Substitutions in a nanobody designed against an ArsR family regulator

The target was an ArsR family transcriptional regulator from Halodesulfovibrio: MNNLTQTFKALSDQNRLRIIVTLMEYDELCACQFTELLGIAGATVSRHLGVLHNAGLVQSRKDGRWIFYSLSNTAASCRPVLDWIREEARSCPEVKEDMARLSKILACNPEEICRKQRTGA

The starting nanobody, numbered sequentially along its chain, was: ELQLVESGGGLVQAGGSLTVSCAASGDIFNDYTMGWSRQAPGKERELVAEIGYLGGERYADTVKGRFTISRDNAKNTLYLQMNSLKPEDTAMYYCAARESYTRSGFTHWGQGTQVTVSG

Structure prediction before any mutation:
């Protein structure tokens, strides 16, 4: 089986690219923080993270009730592709906006973020 | 191998400002997430701030609003602007780096520069 096709299929989505770019800049995030960043439904975020995980691009760790996502160890084998994505992202206005918004998200209590998302607020 | 050299530490009065710098060489600076950590006497080393290749910043709660991290990729230099300094900011300040898309803590460290805040 050629994992290369699975890798490019997993990267062929704007929101999954935003997740990957974010994880290249920050060590790890939880799903609630991605939901806040991307502004899409939590179930959709979970599906995107699942696609990336199944392709071997992200991994997770459990810390109490929190699940944190980071780039997987096997993602390093795709370094030339990740380098290309990062270089393209450098001049992307949407990425600049994502980085600015993420700075604010990381200043907030993750518990409060997840609570608001559960209530639809 | 990435080499990191800090400078700009010194003695400053409480309420004052100071900028510390970190010169990087020996590898591609742009491939690293850069950061500052500090260690006060008798305390554990703590993260102060970090900044990624794409400009994503993160700060410790104890310095948020007072410190600003920045990087100049053309000069291979990392900066930490420290305003409204307090005696509890007294520490050895270390420049640090990790590859931007690896899942690891900081893997490269400088020797440190001393910041002393008298008040």
């Amino acid at each position: 089986m050629n994992n290369l096709t699975q890798t490019f299929k997993a990267l062929s989505d704007q929101n999954r690219l935003r997740i990957i770019v974010t994880l290249m800049e920050y060590d790890e995030l939880c799903a609630c923080q991605f939901t806040e960043l991307l502004g899409i439904a939590g179930a959709t975020v979970s599906r995107h993270l699942g696609v990336l995980h199944n392709a071997g691009l992200v991994q997770s760790r459990k810390d109490g009730r929190w699940i944190f996502y980071s780039l997987s160890n096997t993602a390093a084998s795709c370094r030339p592709v990740l380098d290309w994505i990062r270089e393209e992202a450098r001049s992307c206005p949407e990425v600049k906006e994502d980085m600015a918004r993420l700075s604010k998200i990381l200043a907030c209590n993750p518990e409060e973020i997840c609570r608001k998302q559960r209530t639809g607020a | 191998e990435l080499q990191l050299v800090e400078s700009g530490g010194g003695l400053v009065q409480a309420g004052g400002s100071l900028t510390v710098s970190c010169a990087a060489s020996g590898d591609i600076f742009n491939d690293y997430t850069m950061g500052w950590s500090r260690q006060a006497p008798g305390k554990e080393r703590e993260l102060v701030a970090e900044i990624g290749y794409l400009g994503g910043e993160r700060y410790a709660d104890t310095v948020k609003g007072r410190f600003t991290i920045s990087r100049d990729n053309a000069k291979n230099t990392l900066y930490l602007q420290m305003n409204s300094l307090k005696p509890e900011d007294t520490a050895m300040y270390y420049c640090a780096a990790r590859e931007s898309y690896t899942r690891s803590g900081f893997t490269h460290w400088g020797q440190g520069t001393q910041v002393t805040v008298s008040g």

All structures and binding effects here are computed predictions, and experiments might show something different.

The first candidate combined G52S in the binder's CDR2 with R98A, R103L and S104N in CDR3. G52 had grazed target E25, R98 had grazed target D27, R103 had hydrogen-bonded to target S70, and S104 had no steady partner. With these substitutions, the target was predicted to find the binder a far looser partner. No reliable pose emerged, and the loss could not be assigned to any one change.

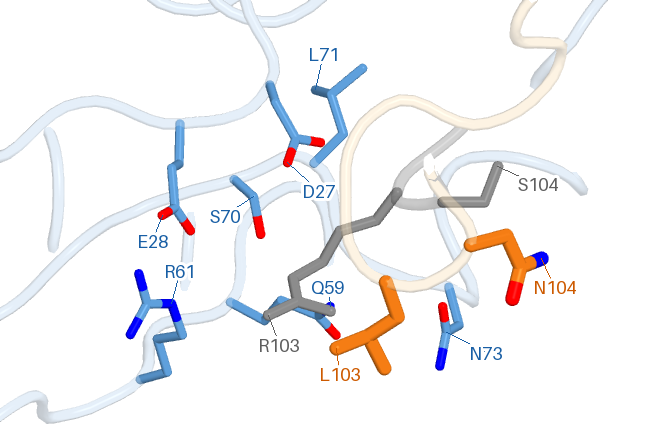
R103L and S104N are laid onto the earlier pose, with old side chains gray, new ones orange, and target residues including D27, S70 and N73 blue. Only one of the repeated predictions is pictured each time, with dashes for its possible hydrogen bonds; some don't hold up in repeat predictions, and the text doesn't count them.

L54S changed a CDR2 leucine that lay against target E25, R86, A89, R90 and V95 and made a backbone hydrogen bond to E25. With serine in place, the modelled binder fell far behind the starting design. It could not be placed with confidence, probably because a small polar side chain cannot cover a patch made of alanine, valine and the aliphatic stems of charged residues.

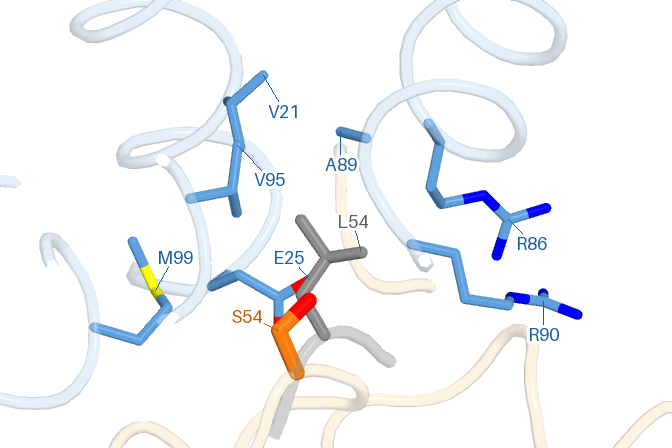
L54S is shown with target E25, R86, A89, R90 and V95.

R103W replaced the arginine that bonded to target S70. Its predicted effect on binding was neutral, and it was not kept. The tryptophan rested on target E25, Y26 and D27, while binder L54 lost its packing against target R86. The new aromatic contacts may have roughly repaid what was lost.

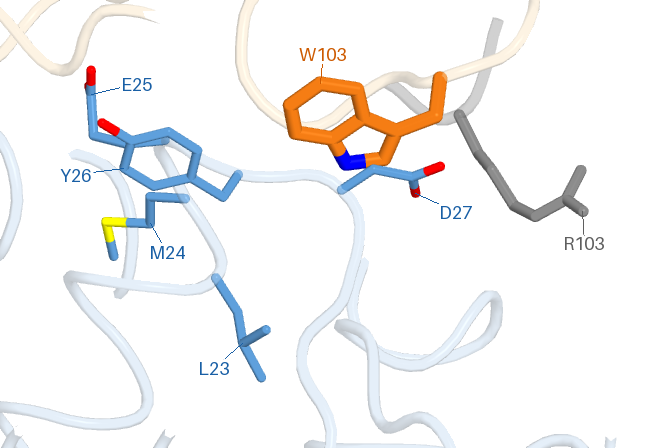
R103W is shown near target E25, Y26 and D27, with the old binder laid onto the new pose.

G52Y, L54F, E57I and S100M came together. G52 had brushed target E25, L54 had occupied its nonpolar patch, the E57 backbone had bonded to target Y26, and S100 had bonded to target R86. The prediction was a large regression from the starting design, without a dependable pose. Two larger rings close together may have crowded CDR2, though neither was tested alone.

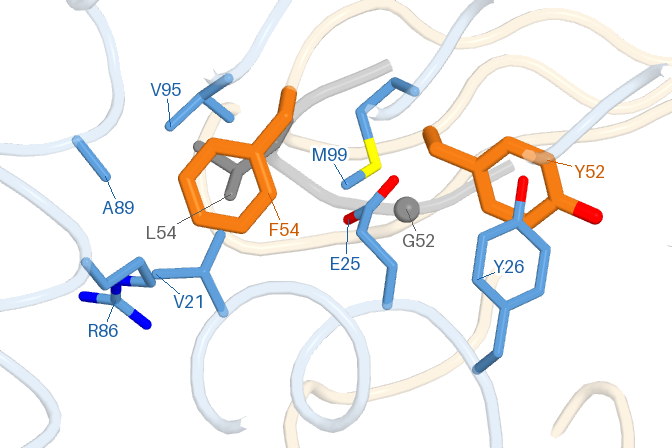
L54F and G52Y are shown with target V21, E25, Y26 and V95.

Another candidate carried N30D, G55R, R58A and E99R. The old contacts were light: N30 with target R86, G55 with target E25, and R58 with target Y26 and L106, while E99 had nothing steady. The target was expected to hold this binder more loosely than the starting design. Every substitution altered charge, but with no trustworthy pose the cause remained open.

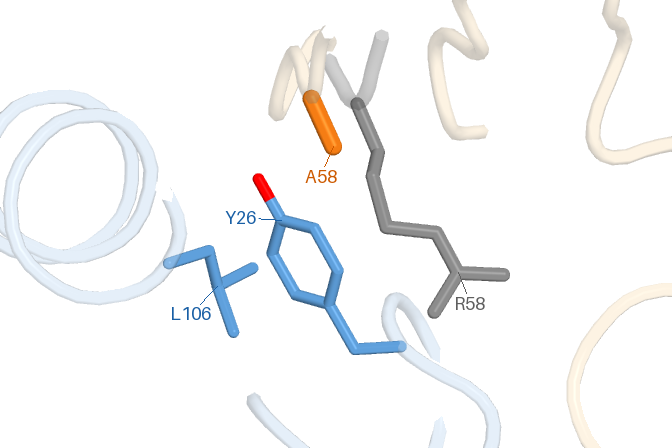
R58A is shown with target Y26 and L106.

D31R and Y101M replaced a CDR1 aspartate salt-bridged to target R86 and a CDR3 tyrosine that bonded to target D83 while lying against M24, L71, R79, L82 and R86. With both in place, the modelled binder matched the starting design, which was retained. R31 only skimmed target R86, but M101 kept most of the tyrosine's packing, suggesting that this packing mattered more than the two polar links.

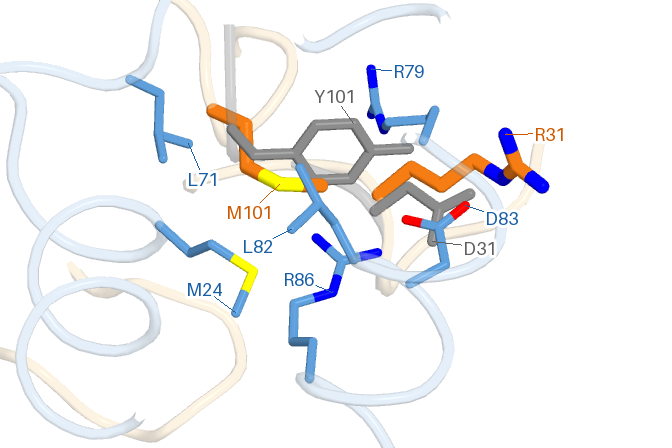
Y101M and D31R are shown with target M24, L71, R79, L82, D83 and R86.

E57F changed a CDR2 residue bonded through its backbone to target Y26. The computed effect on binding was neutral, so glutamate stayed. The backbone bond survived, which probably explains the tolerance, and the ring met target S103 without evident benefit.

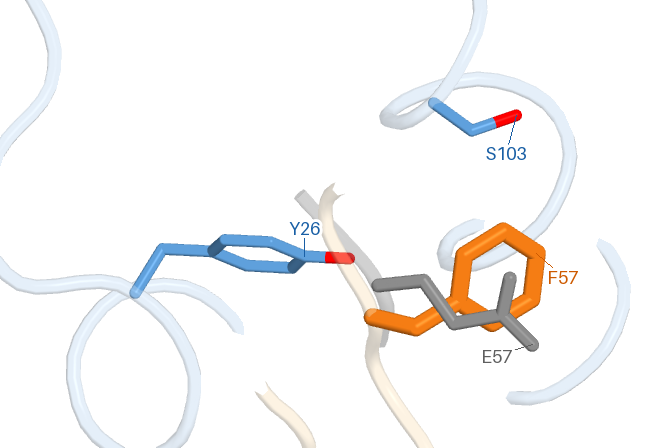
E57F is shown with target Y26 and S103.

Y53H and L54Y altered neighbours whose backbones both bonded to target E25. Beside the leucine's patch, Y53 had leaned on target R86 and R90 and hydrogen-bonded to E87 and R90. The pair was a predicted regression from the starting design. No pose was convincing, but histidine may have lacked the reach of Y53, or Y54 may have been too large and polar for the patch.

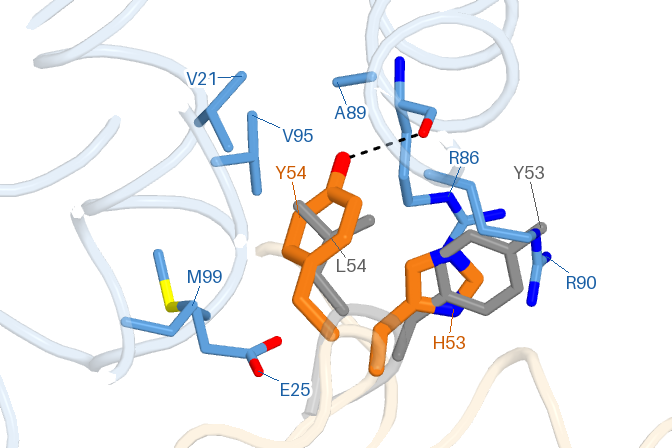
L54Y and Y53H are shown with target E25, R86, R90 and V95.

G55F, G56F, S100K and R103S followed. Both glycines had grazed target E25, with G56 also near Y26 and M99, while S100 and R103 had bonded to target R86 and S70, respectively. The target was predicted to find this binder an essentially unchanged partner, and it was set aside. F55 met target R90 and K96, and F56 made a backbone bond to target E25 while covering Y26, M99, L102 and L106. K100 formed a salt bridge with target D83 but approached the positive R79 and R86, and S103 lost the bond to target S70. Gains and costs may have cancelled.

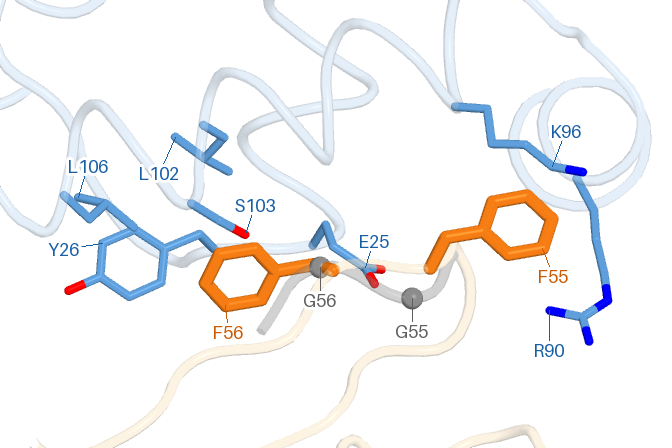
G56F and G55F are shown with target E25, Y26, R90, K96, L102 and L106.

G56A added just a methyl group to the glycine that skimmed target E25, Y26 and M99. With it in place, the binder was predicted to outbind the starting design, and it became the best design so far. A56 made a backbone bond to target E25 and nestled against E25, M99 and L102. Binder R58 took over from E57 in bonding to target Y26, and binder K64 reached the backbone of target A107. The methyl probably filled a small hydrophobic space and may also have steadied the loop.

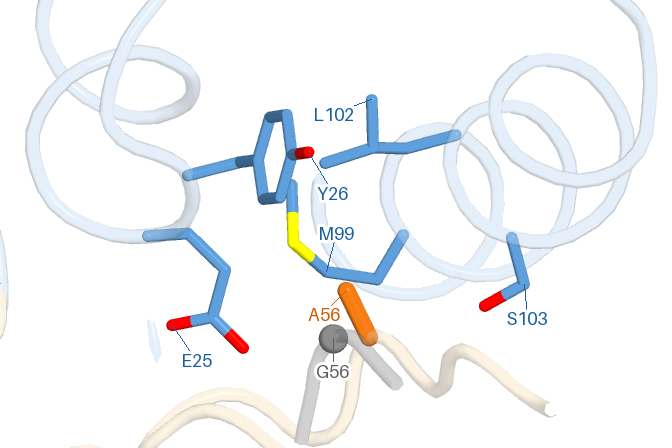
G56A is shown with target E25, Y26, M99 and L102.

On that background came Y53E, L54K, A56H and S100F. Y53 had lain along target R86, E87 and R90, L54 and A56 had shared target E25 and M99, and S100 had brushed target M24 and R86. Against the best design so far, the computed effect was a large reduction in binding. No reliable pose remained, plausibly because charged groups had replaced much of CDR2's packing surface.

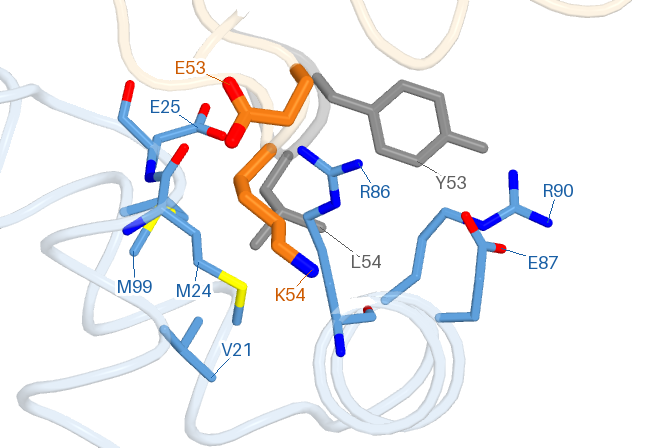
L54K and Y53E are laid onto the earlier pose beside target E25, R86, E87 and R90.

L54R alone replaced the leucine, which now sat against target E25, R86, R90 and M99. This was a large predicted regression from the best design so far. The binder had no well-defined placement, but a positive charge would presumably be unwelcome on a nonpolar patch flanked by two arginines.

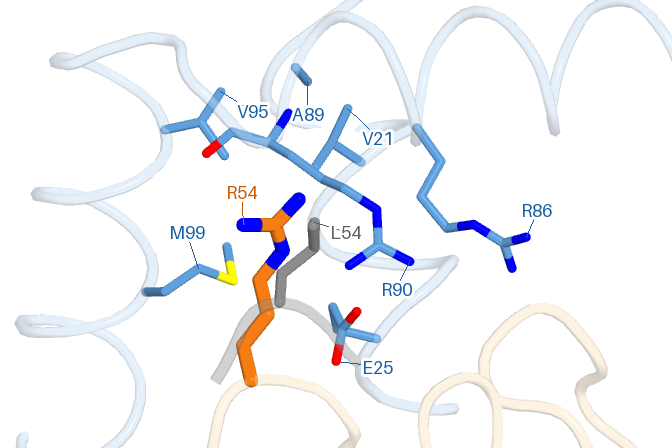
L54R is shown with target E25, R86, R90 and M99.

T33I and R103Y changed a CDR1 threonine grazing target E25 and the arginine now resting on target D27. The target was predicted to find this binder a tighter partner, and both substitutions were carried forward. I33 lightly touched target M24 and E25, and Y103 lay against target D27 and E28, although binder Y53 lost its packing on target R90. Added nonpolar surface may have helped, but the two contributions were not separated.

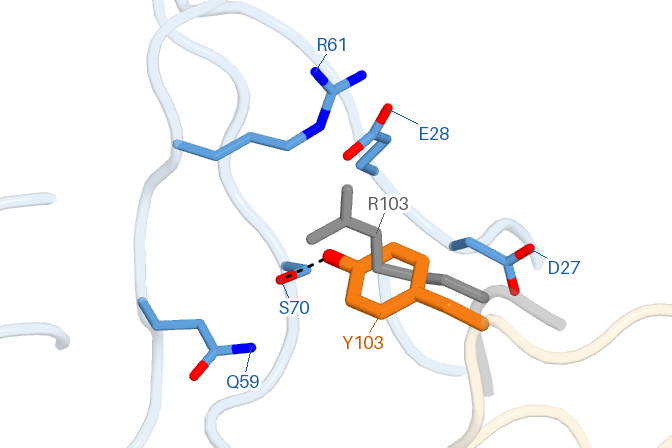
R103Y is shown with target D27, E28 and S70.

L54F and R98N replaced the leucine contacting target E25, A89, R90 and M99 and an arginine now salt-bridged to target D27. With both in place, the modelled binder underperformed the best design so far. F54 reached further, to target V21, R86 and V95, but binder A56 lost target M99 and L102, and N98 had no steady partner. The displaced alanine, the missing salt bridge or both may have outweighed the new contacts here and elsewhere.

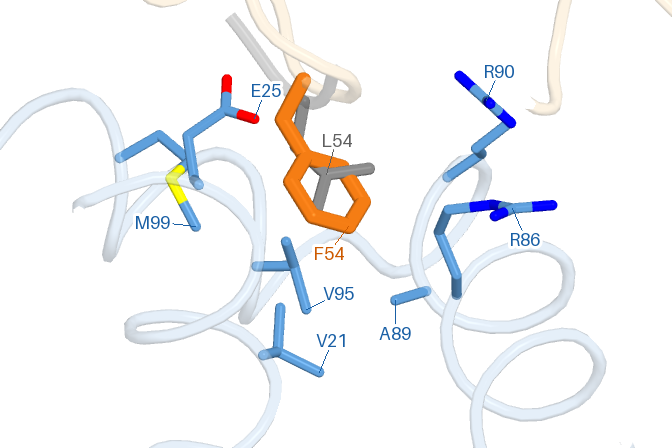
L54F is shown with target V21, E25, R86, V95 and M99.

Y103K replaced the tyrosine lying against target D27 and E28. The predicted effect on binding was neutral, and tyrosine stayed. Lysine made no lasting contact, which suggested that the ring had contributed little and that the earlier gain might have owed more to T33I.

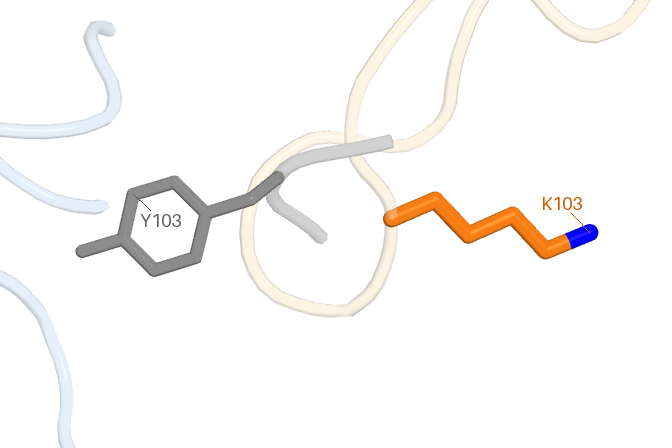
Y103K is shown with the old binder laid onto the new pose and no target residue near enough to draw.

E57T, E99N, S100V and Y103R were tried together. The E57 backbone had bonded to target S103, E99 had grazed target R79, S100 had touched target M24 and bonded to its backbone, and Y103 had lain on target D27 and E28. The prediction was an improvement on the best design so far, and all four were kept. T57 added a side-chain hydrogen bond to target S103, N99 still only grazed target R79, and V100 rested on target M24. The restored R103 lay against target S70 and bonded to N73 and the L71 backbone. Binder D31 gained a salt bridge with target R79, though near the like-charged D83, and binder Y101 lost its packing on target M24. The new polar links may explain the gain, but no substitution was isolated.

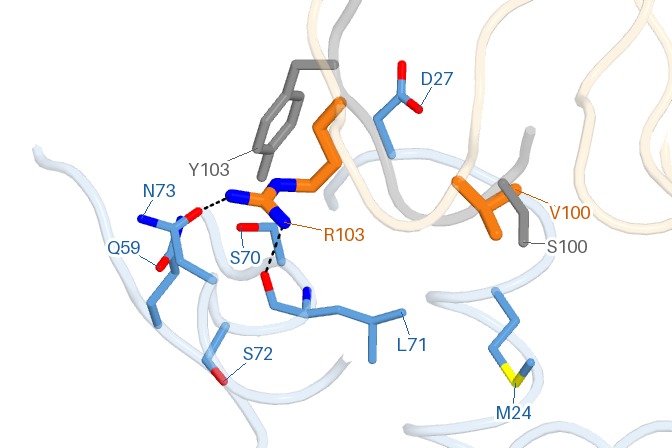
Y103R and S100V are shown with target M24, S70, L71 and N73.

That candidate was the best overall, carrying T33I, G56A, E57T, E99N and S100V, and was predicted to bind far better than the start: ELQLVESGGGLVQAGGSLTVSCAASGDIFNDYIMGWSRQAPGKERELVAEIGYLGATRYADTVKGRFTISRDNAKNTLYLQMNSLKPEDTAMYYCAARNVYTRSGFTHWGQGTQVTVSG

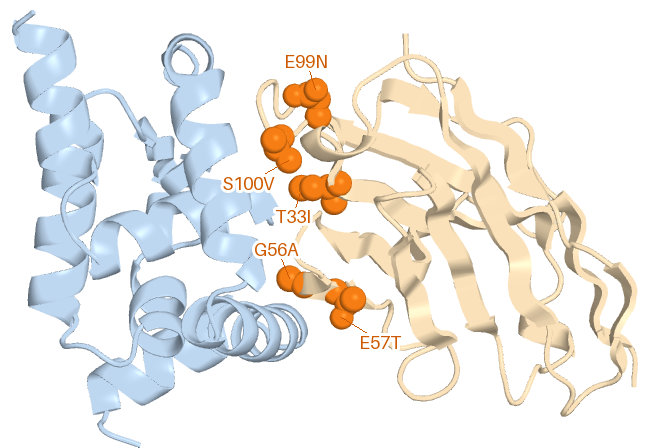
The final complex is shown with the target pale blue, the binder pale orange, and side chains that differ from the start as orange spheres.

The predictions favored a binder whose CDR2 backbone, from positions 53 to 56, hydrogen-bonded to target E25. Around those bonds they favored tyrosine at 53 against target R86, E87 and R90, leucine at 54 on the adjoining nonpolar patch, and alanine at 56 against target M99 and L102, the only gain traced to a single substitution. Small polar or charged residues at 54 were the clearest things to avoid, and every combination with an aromatic residue there, or with a replacement for G52 or Y53, also fared worse.

Beyond that core, the favored design had aliphatic residues at 33 and 100 near target E25 and M24, threonine at 57 for target S103, and arginine at 98 for target D27, though these preferences came from combined substitutions. Binder position 101 accepted tyrosine or methionine as a packing residue, and 103 tolerated aromatic and basic side chains. Extra bulk did not reliably improve predicted binding, and the better designs came from modest changes around a preserved Y53 and L54.